Researcher: The target is large ribosomal subunit protein bL9 from Enterococcus faecalis: MKVIFLQDVKGKGKKGDVKEVPTGYAQNFLIKNGYAKEANKGSMSALAGQKKAQEKHEAEVLAQAKEMQAFLEDEKTVVEIKAKAGEDSRLFGSIPSKQIAEALNKQYNVKLDKRKIELANPIRSLGYTNVPVKLHHEVTAKIKVHVVAE

The starting minibinder is: SREPIMDLIHRMNRVIRRFEEAPPEEKPAFLAEYRRIVREFEANAEEYRRKFPFLYNHKVNAMARFREEYAEFLRRARQ

The predicted pose of the binder on its target:
């Protein structure tokens, strides 16, 4: 019997696999427990539709990440943060990723997960810093952050 | 290289932010600039939607929000 796996079954198949298996095993274990369903014209058509929808979704997510990269890397896209600094341009405190994400949202209405901002050390001085952000596993952008004296 | 939609987005963001931050007596001054920006955006809408659908939709939503905020401002000014 040909079946479509609905979840991973160790040693037998992964979610989405279409495999020939012994009919007794298919009916009395896989299908009975909801681990698989019979592969027929209807269920194969549904599977093909689900795969096409997933591929479309993944392409849309990648395209959105590339558009955001283009915006963040536009020469006029600068996140301005005001901070108190001493005579040597060192900040009295520091600028963490959370504050950068909040400033980006306020100034450009862009919501970004602060955990995707790859800031090894908080910013501790006035001036410009290019801050990497991982928008997608295939897309990294640089945010221009300008820390100015208040 | 620089896409024209980026300049328009930055002009739109600036005018909306200045309106939001301005004291009430200064808010009407931004309406003419805002209307010009909307006309430019709408004149190129098909190209922007094709090339940058997600940025385009984000700015359509921002324009709708600003229109509501300005209408509310006018209603409050009339008492």
């Amino acid at each position: 019997m040909k079946v479509i796996f609905l979840q991973d079954v160790k040693g037998k198949g992964k979610k989405g696999d279409v495999k020939e298996v012994p009919t007794g095993y298919a009916q009395n274990f896989l299908i009975k427990n909801g681990y698989a369903k019979e592969a027929n014209k209807g269920s194969m058509s549904a599977l093909a539709g689900q795969k096409k929808a997933q591929e479309k979704h993944e392409a849309e997510v990648l395209a959105q990440a590339k558009e955001m990269q283009a915006f963040l890397e536009d020469e006029k896209t600068v996140v301005e943060i005001k901070a108190k600094a001493g005579e040597d341009s060192r900040l009295f405190g520091s600028i963490p990723s959370k504050q950068i994400a909040e400033a980006l949202n306020k100034q450009y209405n862009v919501k970004l997960d602060k955990r995707k901002i790859e800031l090894a050390n908080p910013i501790r001085s006035l001036g410009y810093t290019n801050v990497p952000v991982k928008l997608h596993h295939e897309v990294t952008a640089k945010i221009k952050v300008h820390v100015v004296a208040e | 290289s620089r896409e024209p939609i980026m300049d328009l987005i930055h002009r739109m963001n600036r005018v909306i932010r200045r309106f939001e931050e301005a004291p009430p007596e200064e808010k009407p001054a931004f309406l003419a600039e805002y209307r010009r920006i909307v006309r430019e955006f709408e004149a190129n809408a098909e190209e922007y939607r094709r090339k940058f659908p997600f940025l385009y939709n984000h700015k359509v939503n921002a324009m709708a929000r600003f229109r509501e905020e300005y209408a509310e401002f006018l209603r409050r000014a009339r008492q």

Modeller: Every structure and effect on binding here is computed; none is measured.

Researcher: Do the binder swaps I9W and H10I reduce its affinity for the target?

Modeller: Yes, predicted affinity falls sharply. Originally, both residues rest on target F71, and H10 also touches target K76, T77 and Y108 and hydrogen-bonds to D74 and T77. The variant cannot be placed reliably. Crowding by tryptophan or loss of the histidine ring might contribute, but neither swap can be singled out. The starting design remains the running best.

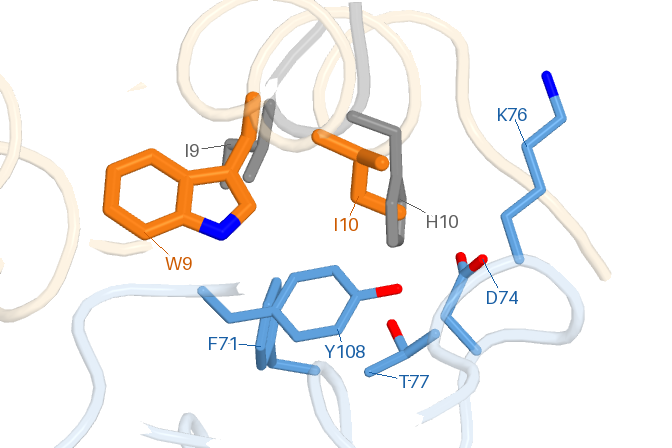
H10I and I9W, with old side chains gray, new ones orange, and target F71, D74, K76, T77 and Y108 blue. Each close-up shows one of several predicted models, with close polar atoms joined by dashes; the text goes by what most predictions agree on, which may be fewer bonds.

Researcher: Claim: a variant with R2Y, H10F and K59F binds about as well as the running best. True or false?

Modeller: False; it is predicted to bind better, and all three swaps carry forward. Binder Y2 lies against target E67 and A70, giving up arginine's salt bridges to D74 and E75 but also its likely repulsion from K76. Binder F10 loses histidine's hydrogen bonds, though its nonpolar ring may suit target F71 and Y108. Binder K59 only grazes the target, and F59 finds no lasting contact. The gain belongs to the combination.

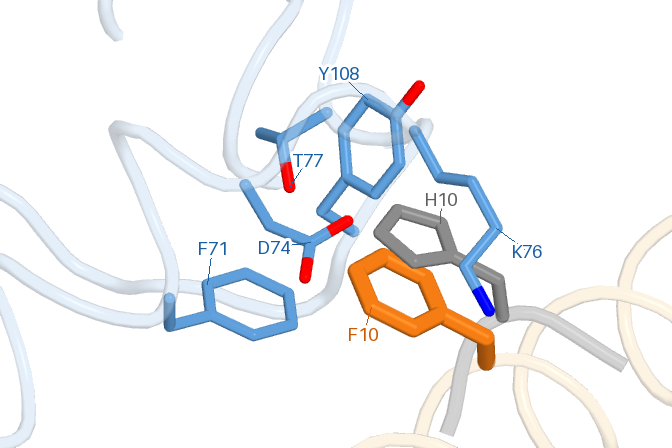
H10F beside target F71, D74, K76, T77 and Y108.

Researcher: What does Y48W do to binding?

Modeller: It slightly strengthens predicted binding and joins the running best. Neither ring at this position in binder helix 2 touches the target consistently, so contacts do not explain the gain.

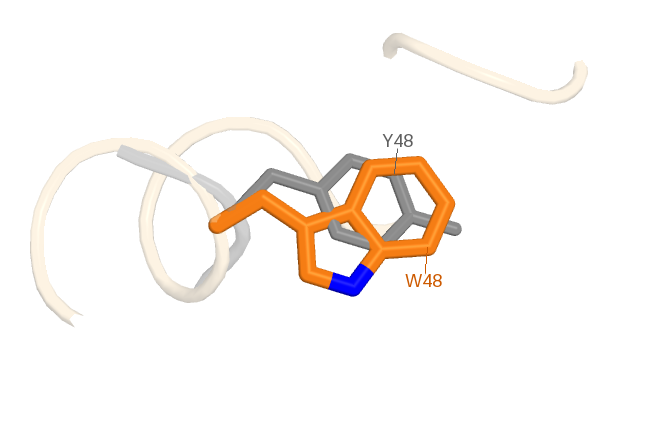
Y48W, with no target residue close enough to draw.

Researcher: Do V15L and R65H favour or disfavour binding?

Modeller: Neither, in the prediction, so they are dropped. Binder position 15 stays off the interface. In binder helix 3, histidine preserves arginine's hydrogen bond to target N109, which may make it an adequate substitute.

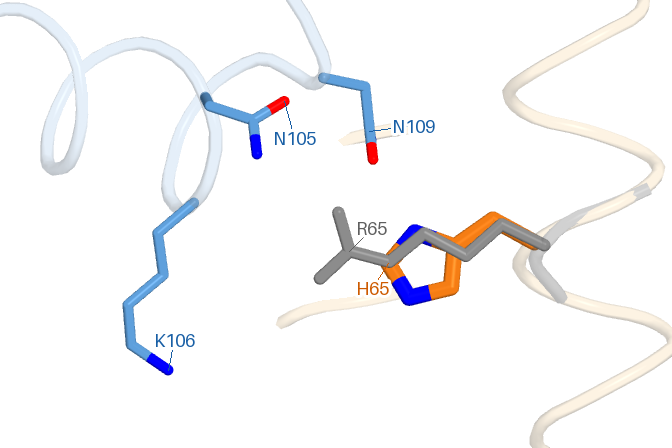
R65H near target N105, K106 and N109.

Researcher: Do H58V and Y70F reduce affinity?

Modeller: No, modelled affinity increases, and both helix 3 swaps enter the running best. Binder H58 hydrogen-bonds to the backbone of target Y108 and N109; valine gives that up and keeps a nonpolar contact with V110. Meanwhile, binder N13 gains a hydrogen bond to target N109, and binder L55 settles against target F71. Better hydrophobic packing is plausible, although Y70F, without a stable target contact before or after, could also contribute.

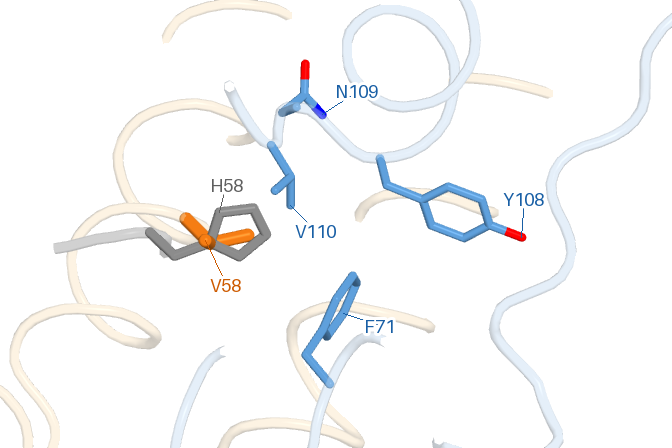
H58V with target F71, Y108, N109 and V110.

Researcher: The R18E and M63K variant and the running best bind about equally. True or false?

Modeller: True, as predicted, and neither swap is kept. Neither binder position engages the target before or after. Binder E20 gains a salt bridge to target K106 without evident benefit.

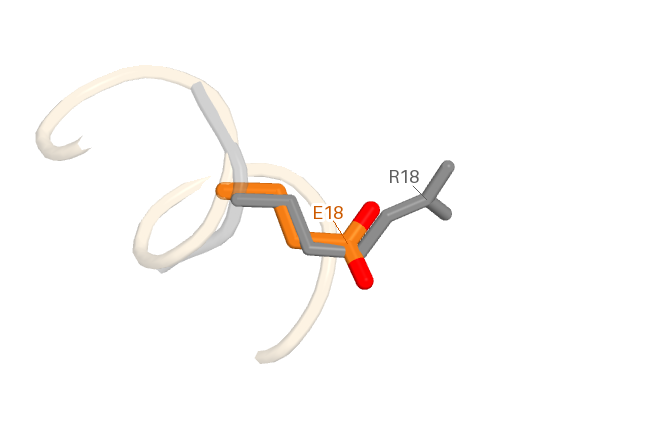
R18E, with no target residue near enough to show.

Researcher: What do M6K, I9V and F10Y do to binding?

Modeller: Nothing notable; predicted binding holds steady, and the running best stands. Along binder helix 1, K6 trades methionine's packing against target A70 and F71 for a salt bridge to D74. Binder V9 still reaches target F71, while the hydroxyl-bearing Y10 hydrogen-bonds to target D74 and T77. Binder Y2 loses its contacts, so polar gains may offset packing losses.

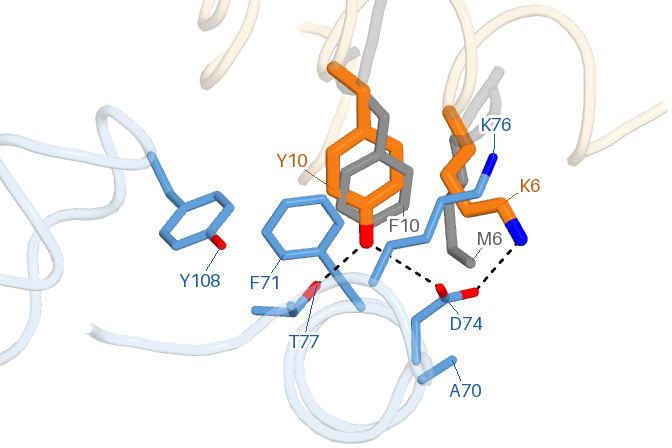
F10Y and M6K with target A70, F71, D74, K76, T77 and Y108.

Researcher: Comment on whether M6K with Y34F favours binding.

Modeller: The pair is computed to be neutral and is set aside. Binder K6 again pairs with target D74, this time retaining F71 but still losing A70. Its charge may compensate for reduced packing. Position 34, in binder helix 2, has no persistent target contact either way.

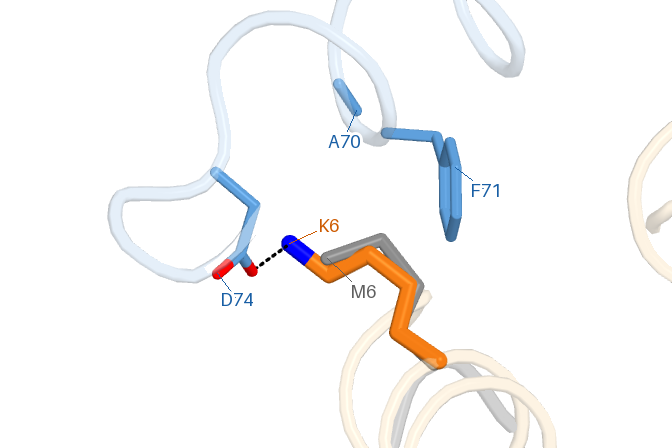
M6K beside target A70, F71 and D74.

Researcher: Do F10Y, R18E and A64E reduce affinity?

Modeller: No, predicted affinity seems steady, so the running best stays. Binder Y10 keeps its ring against target F71 and Y108 and adds hydrogen bonds to D74 and T77. These may merely repay the cost of taking polar groups out of water. Binder positions 18 and 64 remain outside the interface.

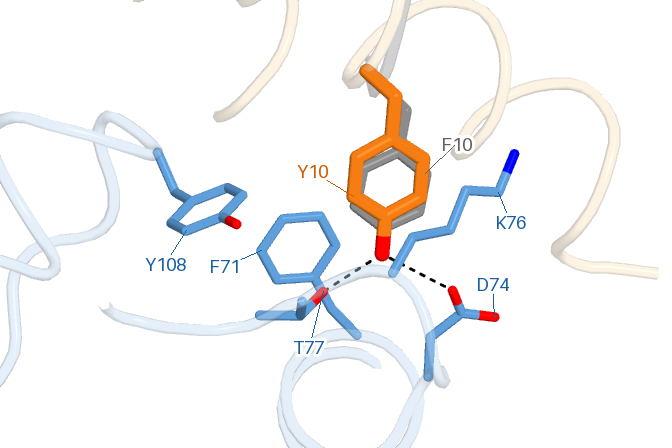
F10Y among target F71, D74, K76, T77 and Y108.

Researcher: Claim: I9Y, P53H and R65Q together leave binding about the same. True or false?

Modeller: True in the model, and none is retained. Binder Y9 keeps target F71 and also reaches Y108, hydrogen-bonding to its backbone. Binder H53 adds hydrogen bonds to target Q64 and E67, while binder Q65 holds target N109 but loses the K106 backbone. Binder V58 also loses target V110, so the changes may cancel.

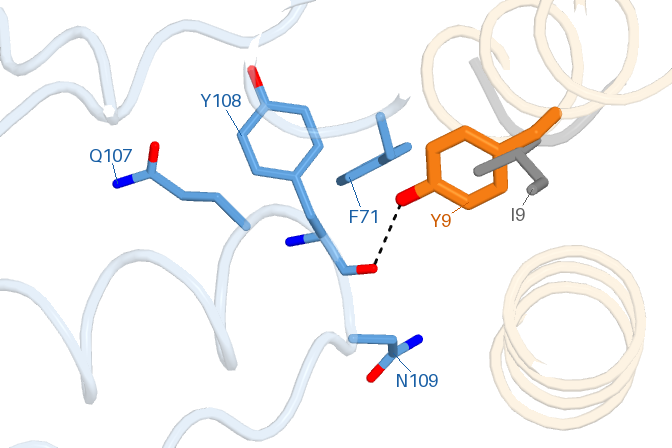
I9Y with target F71, Q107, Y108 and N109.

Researcher: What do Y2W and V58M do to binding?

Modeller: Expected binding holds steady, and both are left behind. Binder W2 keeps target A70 but loses E67. The longer binder M58 reaches target F71 as well as V110, while binder I9 and L55 lose F71. Extra bulk appears to redistribute the packing.

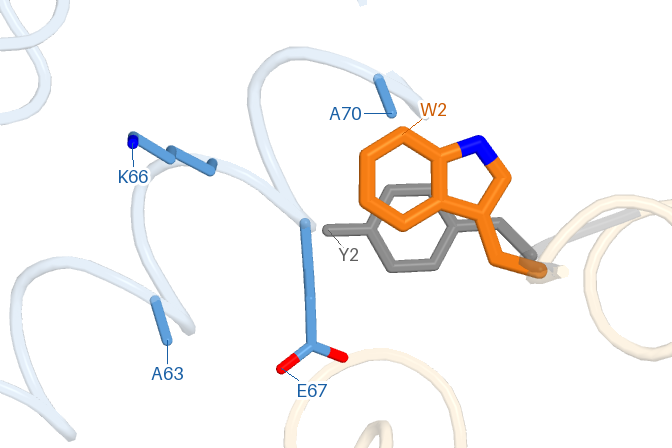
Y2W near target A63, K66, E67 and A70.

Researcher: Do F10L and R65H favour or disfavour binding?

Modeller: Neither, by prediction, so the running best is unchanged. Binder L10 loses target D74 and T77 but still covers F71, K76 and Y108, suggesting that an aromatic ring is not essential. Binder H65 rests against target N109 and keeps that hydrogen bond, losing the one to K106.

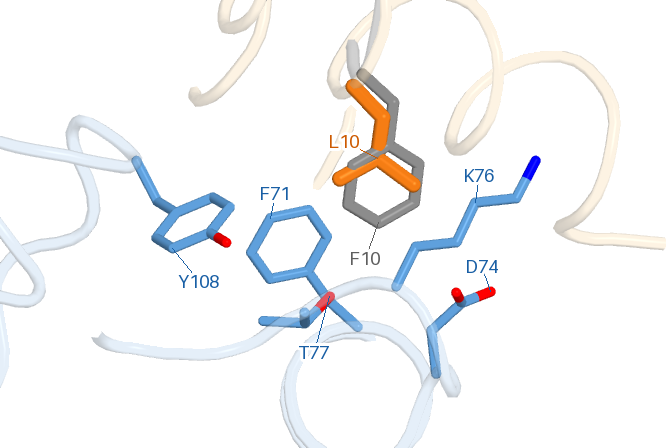
F10L beside target F71, D74, K76, T77 and Y108.

Researcher: Do F52Y and A62H lower affinity?

Modeller: No, computed affinity stays level, and neither carries forward. Either ring at binder loop position 52 only brushes target E67. Binder A62 scarcely reaches target N109, whereas histidine hydrogen-bonds to it and lies against it and Y108. The contacts do not explain why this brings no gain.

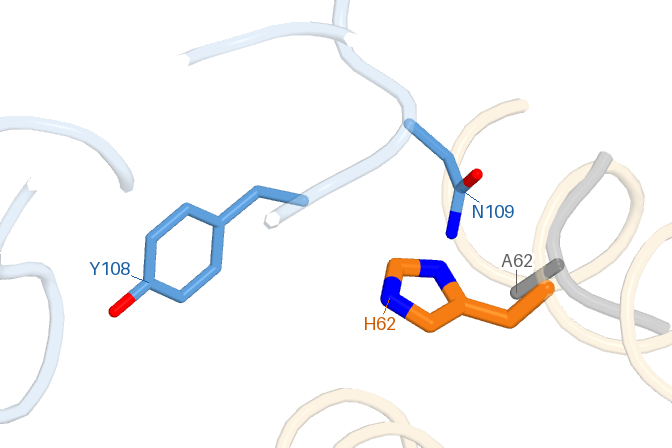
A62H with target Y108 and N109.

Researcher: The F10H, P53V and V58Q variant roughly matches the running best. True or false?

Modeller: True; predicted binding is similar, and the step is not adopted. Binder H10 regains hydrogen bonds to target D74 and T77 but loses Y108. Binder V53 keeps target Q64 and adds a backbone hydrogen bond to E67. Binder Q58 exchanges packing against target V110 for hydrogen bonds to the Y108 and N109 backbone. Polar contacts apparently make up for nonpolar ones here.

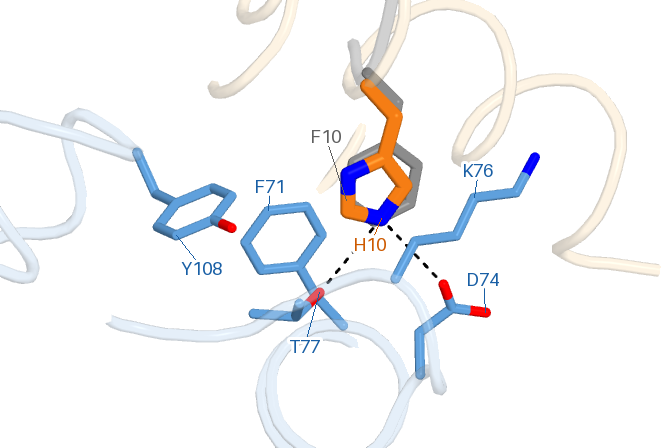
F10H among target F71, D74, K76, T77 and Y108.

Researcher: What do N13V and P53Y do to binding?

Modeller: Nothing notable is predicted, so both are dropped. Binder position 13 trades its hydrogen bond to target N109 for packing against Y108, perhaps an even exchange. Binder Y53 keeps target Q64 and hydrogen-bonds to E67 through its own backbone, as histidine and valine do here, probably because all have the amide hydrogen that proline lacks.

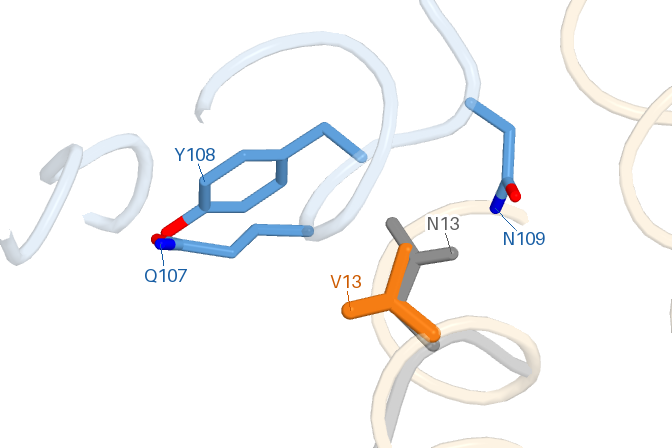
N13V near target Q107, Y108 and N109.

Researcher: Comment on whether F10Y alone favours or disfavours binding.

Modeller: It does neither in the prediction, so binder F10 stays. Tyrosine retains most of the ring's packing and adds hydrogen bonds to target D74 and T77. With no accompanying swap, this step suggests the hydroxyl is tolerated but offers no net advantage.

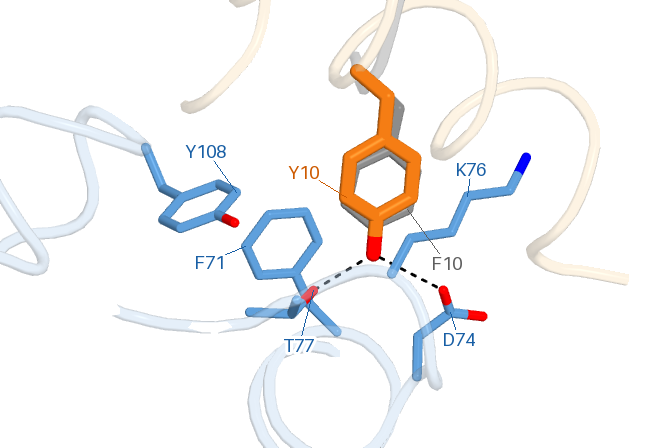
F10Y with target F71, D74, K76, T77 and Y108.

Researcher: Which design is best overall?

Modeller: The one carrying R2Y, H10F, Y48W, H58V, K59F and Y70F, which is predicted to bind far better than the start: SYEPIMDLIFRMNRVIRRFEEAPPEEKPAFLAEYRRIVREFEANAEEWRRKFPFLYNVFVNAMARFREEFAEFLRRARQ

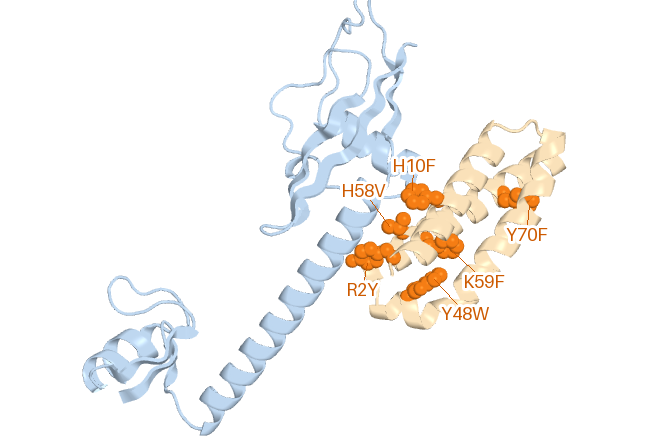
The final complex, with target pale blue, binder pale orange, and side chains differing from the start as orange spheres.

Researcher: What does this target want from a binder?

Modeller: The predictions favour a largely nonpolar face over target F71 and its neighbours. Binder M6, I9, F10 and L55 surround that ring; binder Y2 covers target E67 and A70; and binder F54 and V58 meet target V110. Hydrogen bonds complete the interface, from the backbone of binder F54 and L55 to target E67, and from polar binder N13 and R65 to target N109.

Binder position 10 accepts phenylalanine or tyrosine and, alongside other swaps, leucine or histidine. Compact valine suffices at 58. Added salt bridges, hydrogen bonds or bulk around this face bring no clear predicted gain. The change to avoid is I9W with H10I, although tyrosine at 9 and leucine at 10 are tolerated in separate combinations.